How does a small helical protein grip a surface where greasy and charged side chains sit side by side? The site on Protein fem-1 homolog B-like, from Hydra vulgaris, mixes tryptophans, methionines and cysteines with acids and bases. A partner has to cover the nonpolar parts without stranding polar groups away from water.

The target sequence, possibly a single domain of the protein: MNQENKRTKIDYAAQNGRLEVIKYLHSKGYKGTEWTINYAAMNGHLEILKYLHELGYKGDKWAINCAAMNGHLEVVKYLHELGYKGTDEAIINAAIRGYLEVIKYLHELGYKGDECAFNCAAMKGHLEVLKYLHELGYKGDDLTINNAAEYGHLE

The starting design, a 75-residue minibinder: MKKTLAYVRVYLMESEDPDFIRDVFFAAEEFIEKGLTAEELVKLLEDIVKEFEEDGYPDAPESKKIVEKIKKALQ

This is the structural model for those sequences.
Amino acid sequence: MNQENKRTKIDYAAQNGRLEVIKYLHSKGYKGTEWTINYAAMNGHLEILKYLHELGYKGDKWAINCAAMNGHLEVVKYLHELGYKGTDEAIINAAIRGYLEVIKYLHELGYKGDECAFNCAAMKGHLEVLKYLHELGYKGDDLTINNAAEYGHLE
Amino acid sequence: MKKTLAYVRVYLMESEDPDFIRDVFFAAEEFIEKGLTAEELVKLLEDIVKEFEEDGYPDAPESKKIVEKIKKALQ
Repeated sequence: MNQENKRTKIDYAAQNGRLEVIKYLHSKGYKGTEWTINYAAMNGHLEILKYLHELGYKGDKWAINCAAMNGHLEVVKYLHELGYKGTDEAIINAAIRGYLEVIKYLHELGYKGDECAFNCAAMKGHLEVLKYLHELGYKGDDLTINNAAEYGHLE
Repeated sequence: MKKTLAYVRVYLMESEDPDFIRDVFFAAEEFIEKGLTAEELVKLLEDIVKEFEEDGYPDAPESKKIVEKIKKALQ
């Protein structure tokens, strides 16, 4: 992997919630990457996100997806208010890990969970998510039946 | 395609390695854009792990296990 694909010192600090380290590194001329925002979003570091945006960093579609996959609702709200757009995979990722309140918020914003979100929640056994998705009209398919048998044995 | 990606997503969520997560996101987009087969997608995932092993990433063994689970699920 070349230098473009590796985390920088600022990326590590953003991921690990170390705001004062970021300020220090910035004062020394260190630069983050295109993924600096996404790393902070993935780990729910809202104050770091605010600081990075003040410095002019921009995230991409992955920012909301990353926050949703780890259940960081307040980060999802913040990024949405700034105009970020994720993809429908944000709601699918939240369903895999059972983050019901994130799923509800994303649904209110127009993100569409499909049968993939239902199937993934079923594979992981997230009953409240399944109930919510069912109330919205989603249903399982052949993937759901196959996966339920597999996970039922490994429980 | 949609079924293949569901398996990838389910097992990817077992990872806490942000570099692996990022690279799998890119591989999934390539899978969609180029219309790759499931076997070709598994090859991309295996190449990610191989590169991580060669670069000495400490989480490479865990990422390798995740790719093996995906490979088995797609057989």

All structures and binding effects here are computed, and it would take experiments to confirm them. The binder initially meets the target mainly through its first two helices. Each step makes one or more replacements in the current lead, the best design so far, and only an improvement is carried forward.

The first step is D19W, and the variant is predicted to bind more weakly. On binder helix 2, D19 forms a salt bridge with target R7 and a hydrogen bond to target Y39. Tryptophan cannot supply that negative charge, which may matter in this background, but the variant has no reliable pose to inspect. The starting design stays.

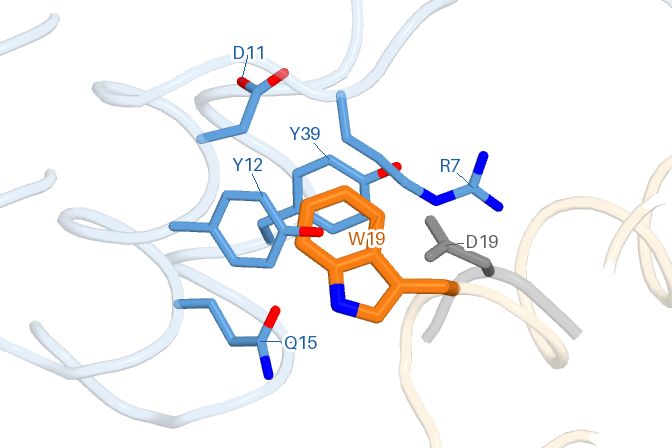
D19W beside target R7, Q15 and Y39, with the old side chain in gray, the new one in orange and target residues in blue. Each close-up shows one of several predicted models, with close polar atoms joined by dashes; only those that persist from model to model count as bonds in the text.

With V10K, the binder is predicted to hold the target far more loosely. V10, on helix 1, rests against target C120 and M123. The lysine variant cannot be placed with confidence; a plausible reason is that a long, charged side chain suits these nonpolar neighbors poorly.

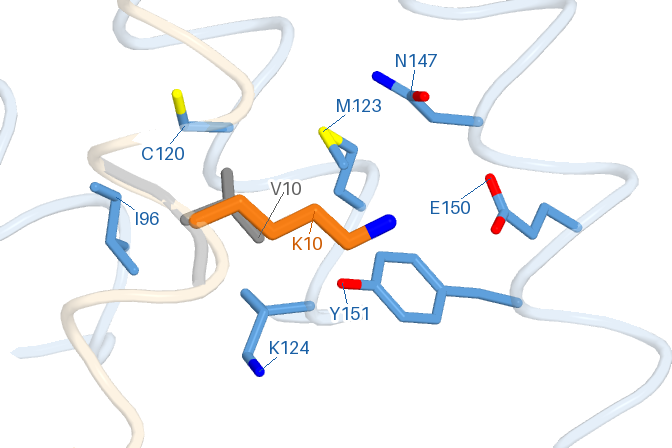
V10K laid onto the earlier design's pose, near target C120, M123 and K124.

Next come Y7H, D19W and D55K together, and this variant is by far a better predicted binder than the current lead. On helix 1, Y7 touches target M123 and L143 and hydrogen-bonds to N147, whereas H7 keeps only M123. W19 trades the aspartate's polar bonds for a broad contact across target R7, D11, Y12, Q15 and Y39. On helix 3, D55 grazes target K6, while K55 has no lasting partner.

The pose also shifts, bringing binder R9 against target C120 and binder V10 against target K124, while some other packing is lost. Since D19W hurts alone, its value seems to depend on its company, and no single replacement can take the credit. All three enter the current lead.

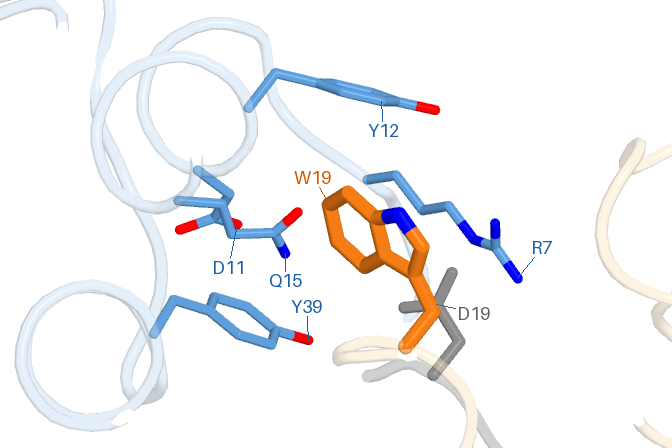
D19W among target R7, D11, Y12, Q15 and Y39.

Making R9T is expected to compromise binding severely. From helix 1, R9 pairs its charge with target E89 and lies along target I92, C116 and C120. Threonine is probably too short for that packing and has no charge to offer, though no dependable pose emerges to show it.

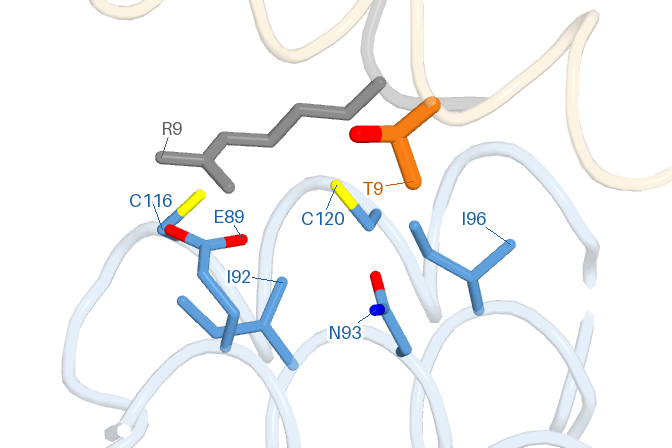
R9T laid onto the earlier design's pose, near target E89, I92, C116 and C120.

What F25Y does to predicted binding is reduce it. F25, on helix 2, nestles among target W35, W62, N65, C66 and M69, while tyrosine retains only the tryptophans. The added hydroxyl seems hard to accommodate where the plain ring fits, so F25 stays.

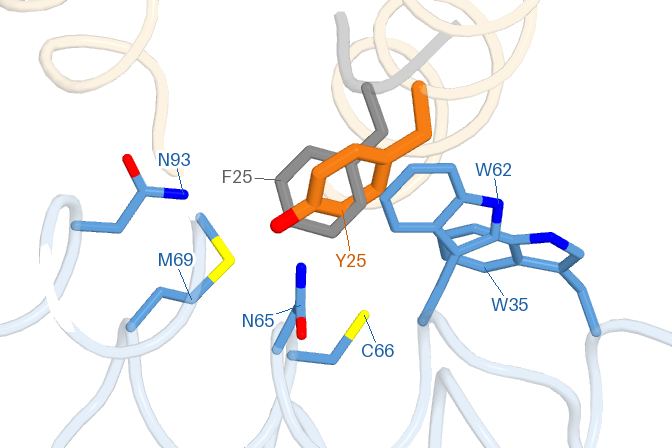
F25Y among target W35, W62, N65, C66 and M69.

So, V10K, E29D and Y57E versus the current lead: the variant is computed to bind far more weakly. In the lead, V10 sits against a largely nonpolar patch, E29 forms a salt bridge with target K61, and the loop residue Y57 leans on target R7. The variant has no trustworthy pose. V10K is a suspect from its earlier showing, but the effects cannot be separated.

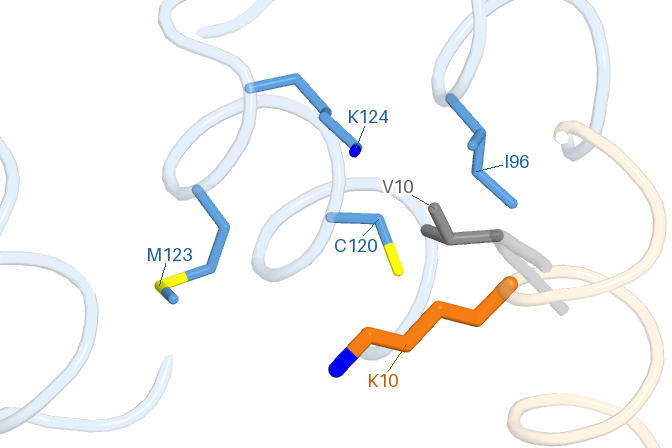
V10K with target I96, C120, M123 and K124.

All told, the next variant, F52Q, is predicted to bind much more weakly. F52, on helix 3, only brushes target R7, and glutamine makes no stable contact, so direct interactions explain little. Elsewhere, binder F25 loses target W35 and W62, and binder W19 loses target D11. Perhaps F52 supports the binder's own fold and so helps position helix 2.

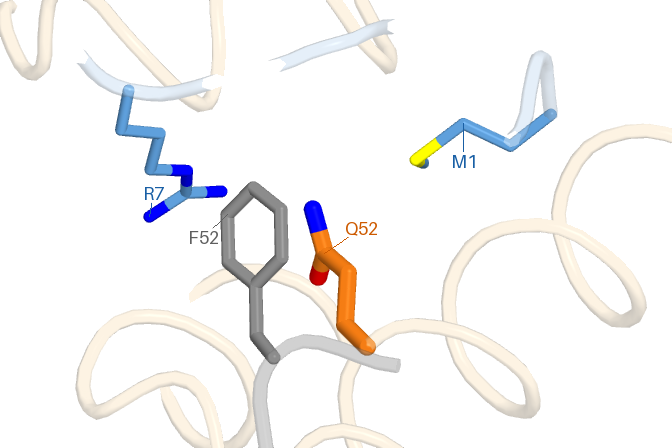
F52Q near target M1 and R7.

Once F25Y, I32R and Y57N are made, the modelled binding is far looser. These replacements alter the ring seated by target W35 and W62, a helix 2 residue just within reach of target E89, and the loop contact with target R7. With no credible pose, the blame cannot be divided, although F25Y is already costly alone.

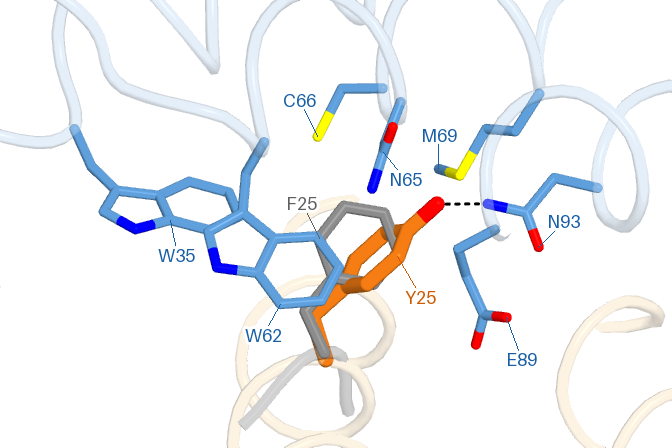
F25Y with target W35, W62, M69 and E89.

Between the current lead and R22K, the better predicted binder is the variant. On helix 2, R22 forms a salt bridge with target E34, lies against W35 and hydrogen-bonds to the backbone of E4. Lysine gives up that hydrogen bond and keeps the rest. Meanwhile binder L5 reaches target C116, and binder R9 gains a salt bridge to target D114. The smaller charged group may let the binder settle in a way that benefits helix 1. R22K is carried forward.

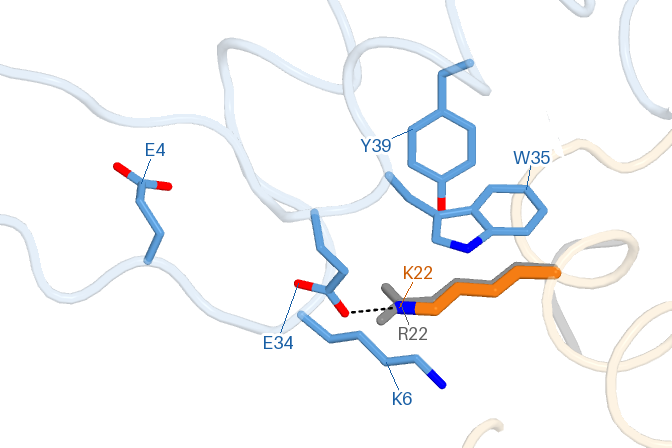
R22K beside target E4, E34 and W35.

Introducing A6R, V10K and E29D is expected to impair binding badly. A6, on helix 1, lightly touches target C116, N119, C120 and M123, close to where V10 sits. Long cations could crowd this patch, and the shorter D29 might struggle to reach target K61. Both ideas are conjecture, since the variant's placement is uncertain.

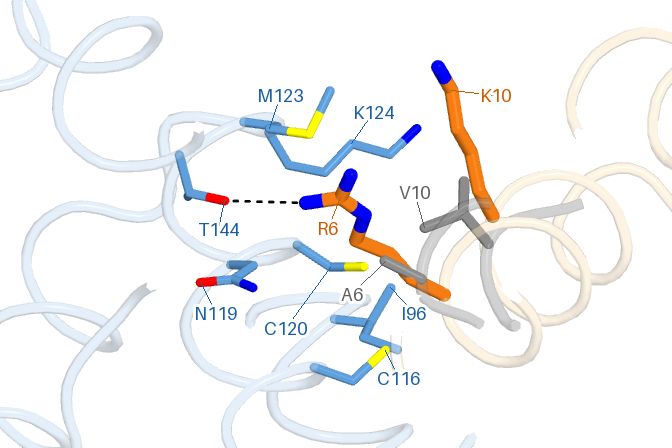
A6R and V10K near target C116, N119, C120 and M123.

The effect of F25Y, now in the lead carrying K22, is a large drop in predicted binding. Tyrosine keeps target W35, W62 and M69 and adds a hydrogen bond to N93, but loses N65 and C66. Binder K22 also loses its salt bridge with target E34. The new hydrogen bond apparently does not pay for the disturbed fit.

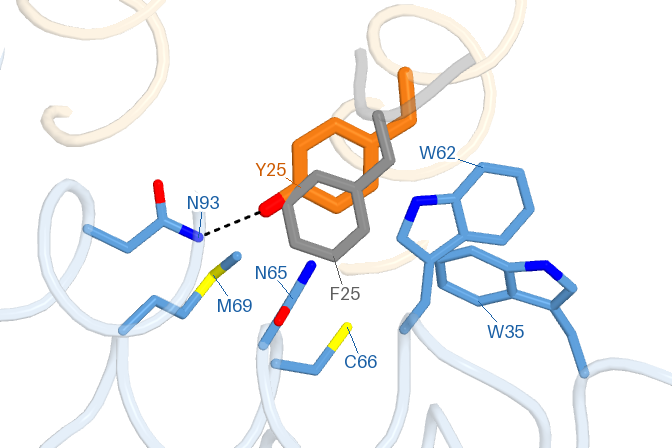
F25Y with target W35, W62, M69 and N93.

Now F26K versus the current lead: the variant is computed to bind more weakly. F26, on helix 2, has no persistent target contact, and lysine merely skims target W35. Binder L5 loses target C116, although a like-charge approach between binder E33 and target E89 also disappears. These mixed changes do not clearly explain the result.

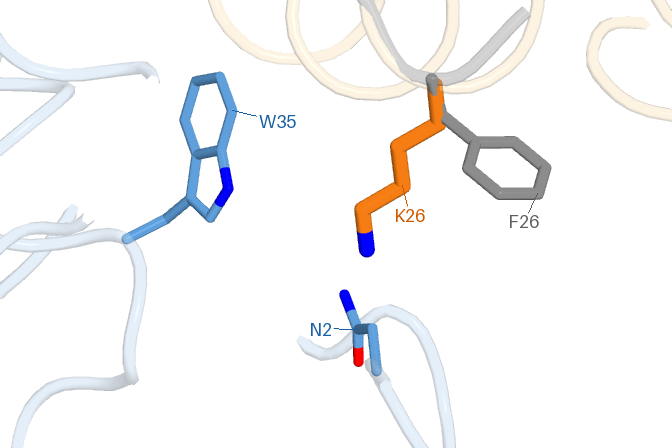
F26K near target N2 and W35.

Taken together, F25Y, I32E and V42I give much weaker predicted binding. Y25 again hydrogen-bonds to target N93, but of the phenylalanine's packing partners it keeps only W62. E32 lacks the isoleucine's faint contact with target E89, and position 42, on binder helix 3, has no steady partner either way. Binder R9 moves off target C116 and C120 toward I96, suggesting a disturbance that spreads to helix 1.

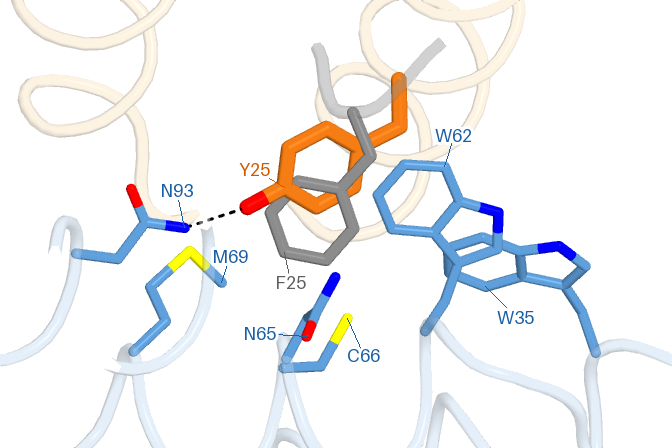
F25Y with target W62, N93 and their neighbors.

With P18A in place, the binder is predicted to hold on far more loosely. P18, early in helix 2, fits against target Q15, Y39 and M42. Alanine offers less surface and lacks proline's backbone constraint. Either could matter, and there is no reliable pose to tell them apart.

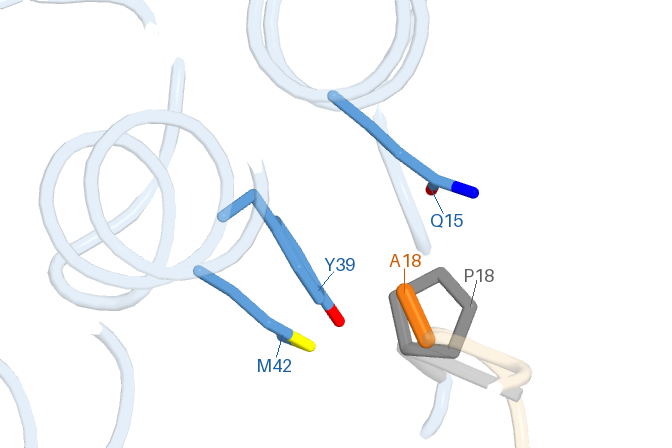
P18A beside target Q15, Y39 and M42.

Of the current lead and A6R alone, the lead is by far the better predicted binder. Where alanine makes only glancing contacts, arginine presses on target N119 and M123 and forms a salt bridge with D141. However, binder R9 loses its salt bridges to target E89 and D114. The bulky newcomer appears to gain its contacts at its neighbor's expense.

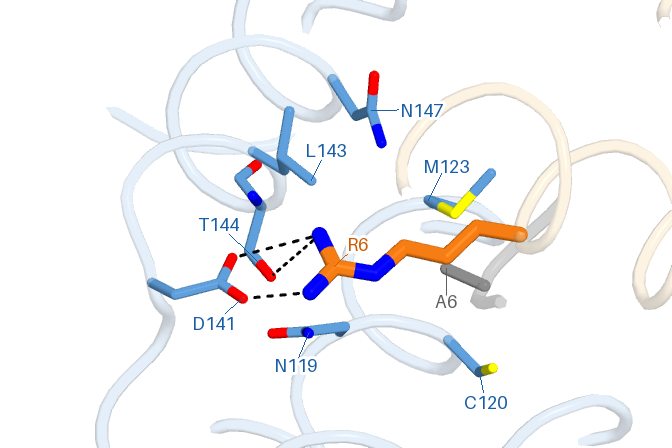
A6R with target N119, M123 and D141.

Combining L5I, A6R and V10K is expected to weaken binding greatly. In the lead, these helix 1 positions face the target stretch from C116 to K124. The variant finds no convincing pose. A6R and V10K are each damaging alone, so the result says little about L5I.

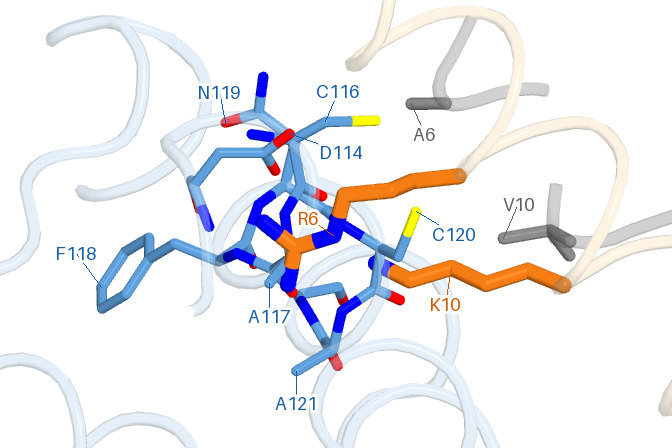
V10K and A6R laid onto the earlier design's pose, near target C116, N119 and C120.

The best design overall carries Y7H, D19W, R22K and D55K. It is predicted to bind far better than the start, with a confidently modelled interface.

Its sequence: MKKTLAHVRVYLMESEDPWFIKDVFFAAEEFIEKGLTAEELVKLLEDIVKEFEEKGYPDAPESKKIVEKIKKALQ

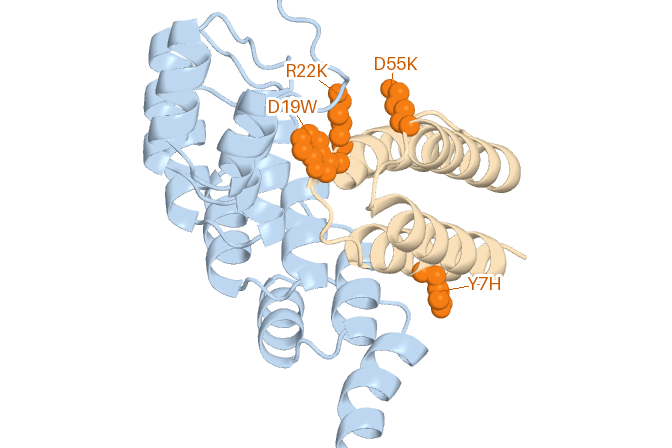
The whole final complex, with the target in pale blue, the binder in pale orange and side chains that differ from the start as orange spheres.

The predictions favor a binder with close nonpolar packing flanked by matched charges. On helix 1, that means a small residue at position 6, a compact hydrophobic one at 10 against target C120 and M123, and arginine at 9 reaching target E89 and D114. On helix 2, they favor proline at 18, phenylalanine at 25 beside target W35 and W62, and lysine over arginine at 22, opposite target E34. Binder W19 covers a broad patch, but is favored only as tested alongside H7 and K55. Binder M13, I21 and E29 add packing and a salt bridge, though no step isolates their worth.

The changes to avoid, by these predictions, are long cations at binder positions 6 and 10, a short neutral residue at 9, alanine at 18 and a ring hydroxyl at 25, even when it finds a hydrogen bond. Polar replacements for binder F26 and F52 are also disfavored, however little those rings touch the target.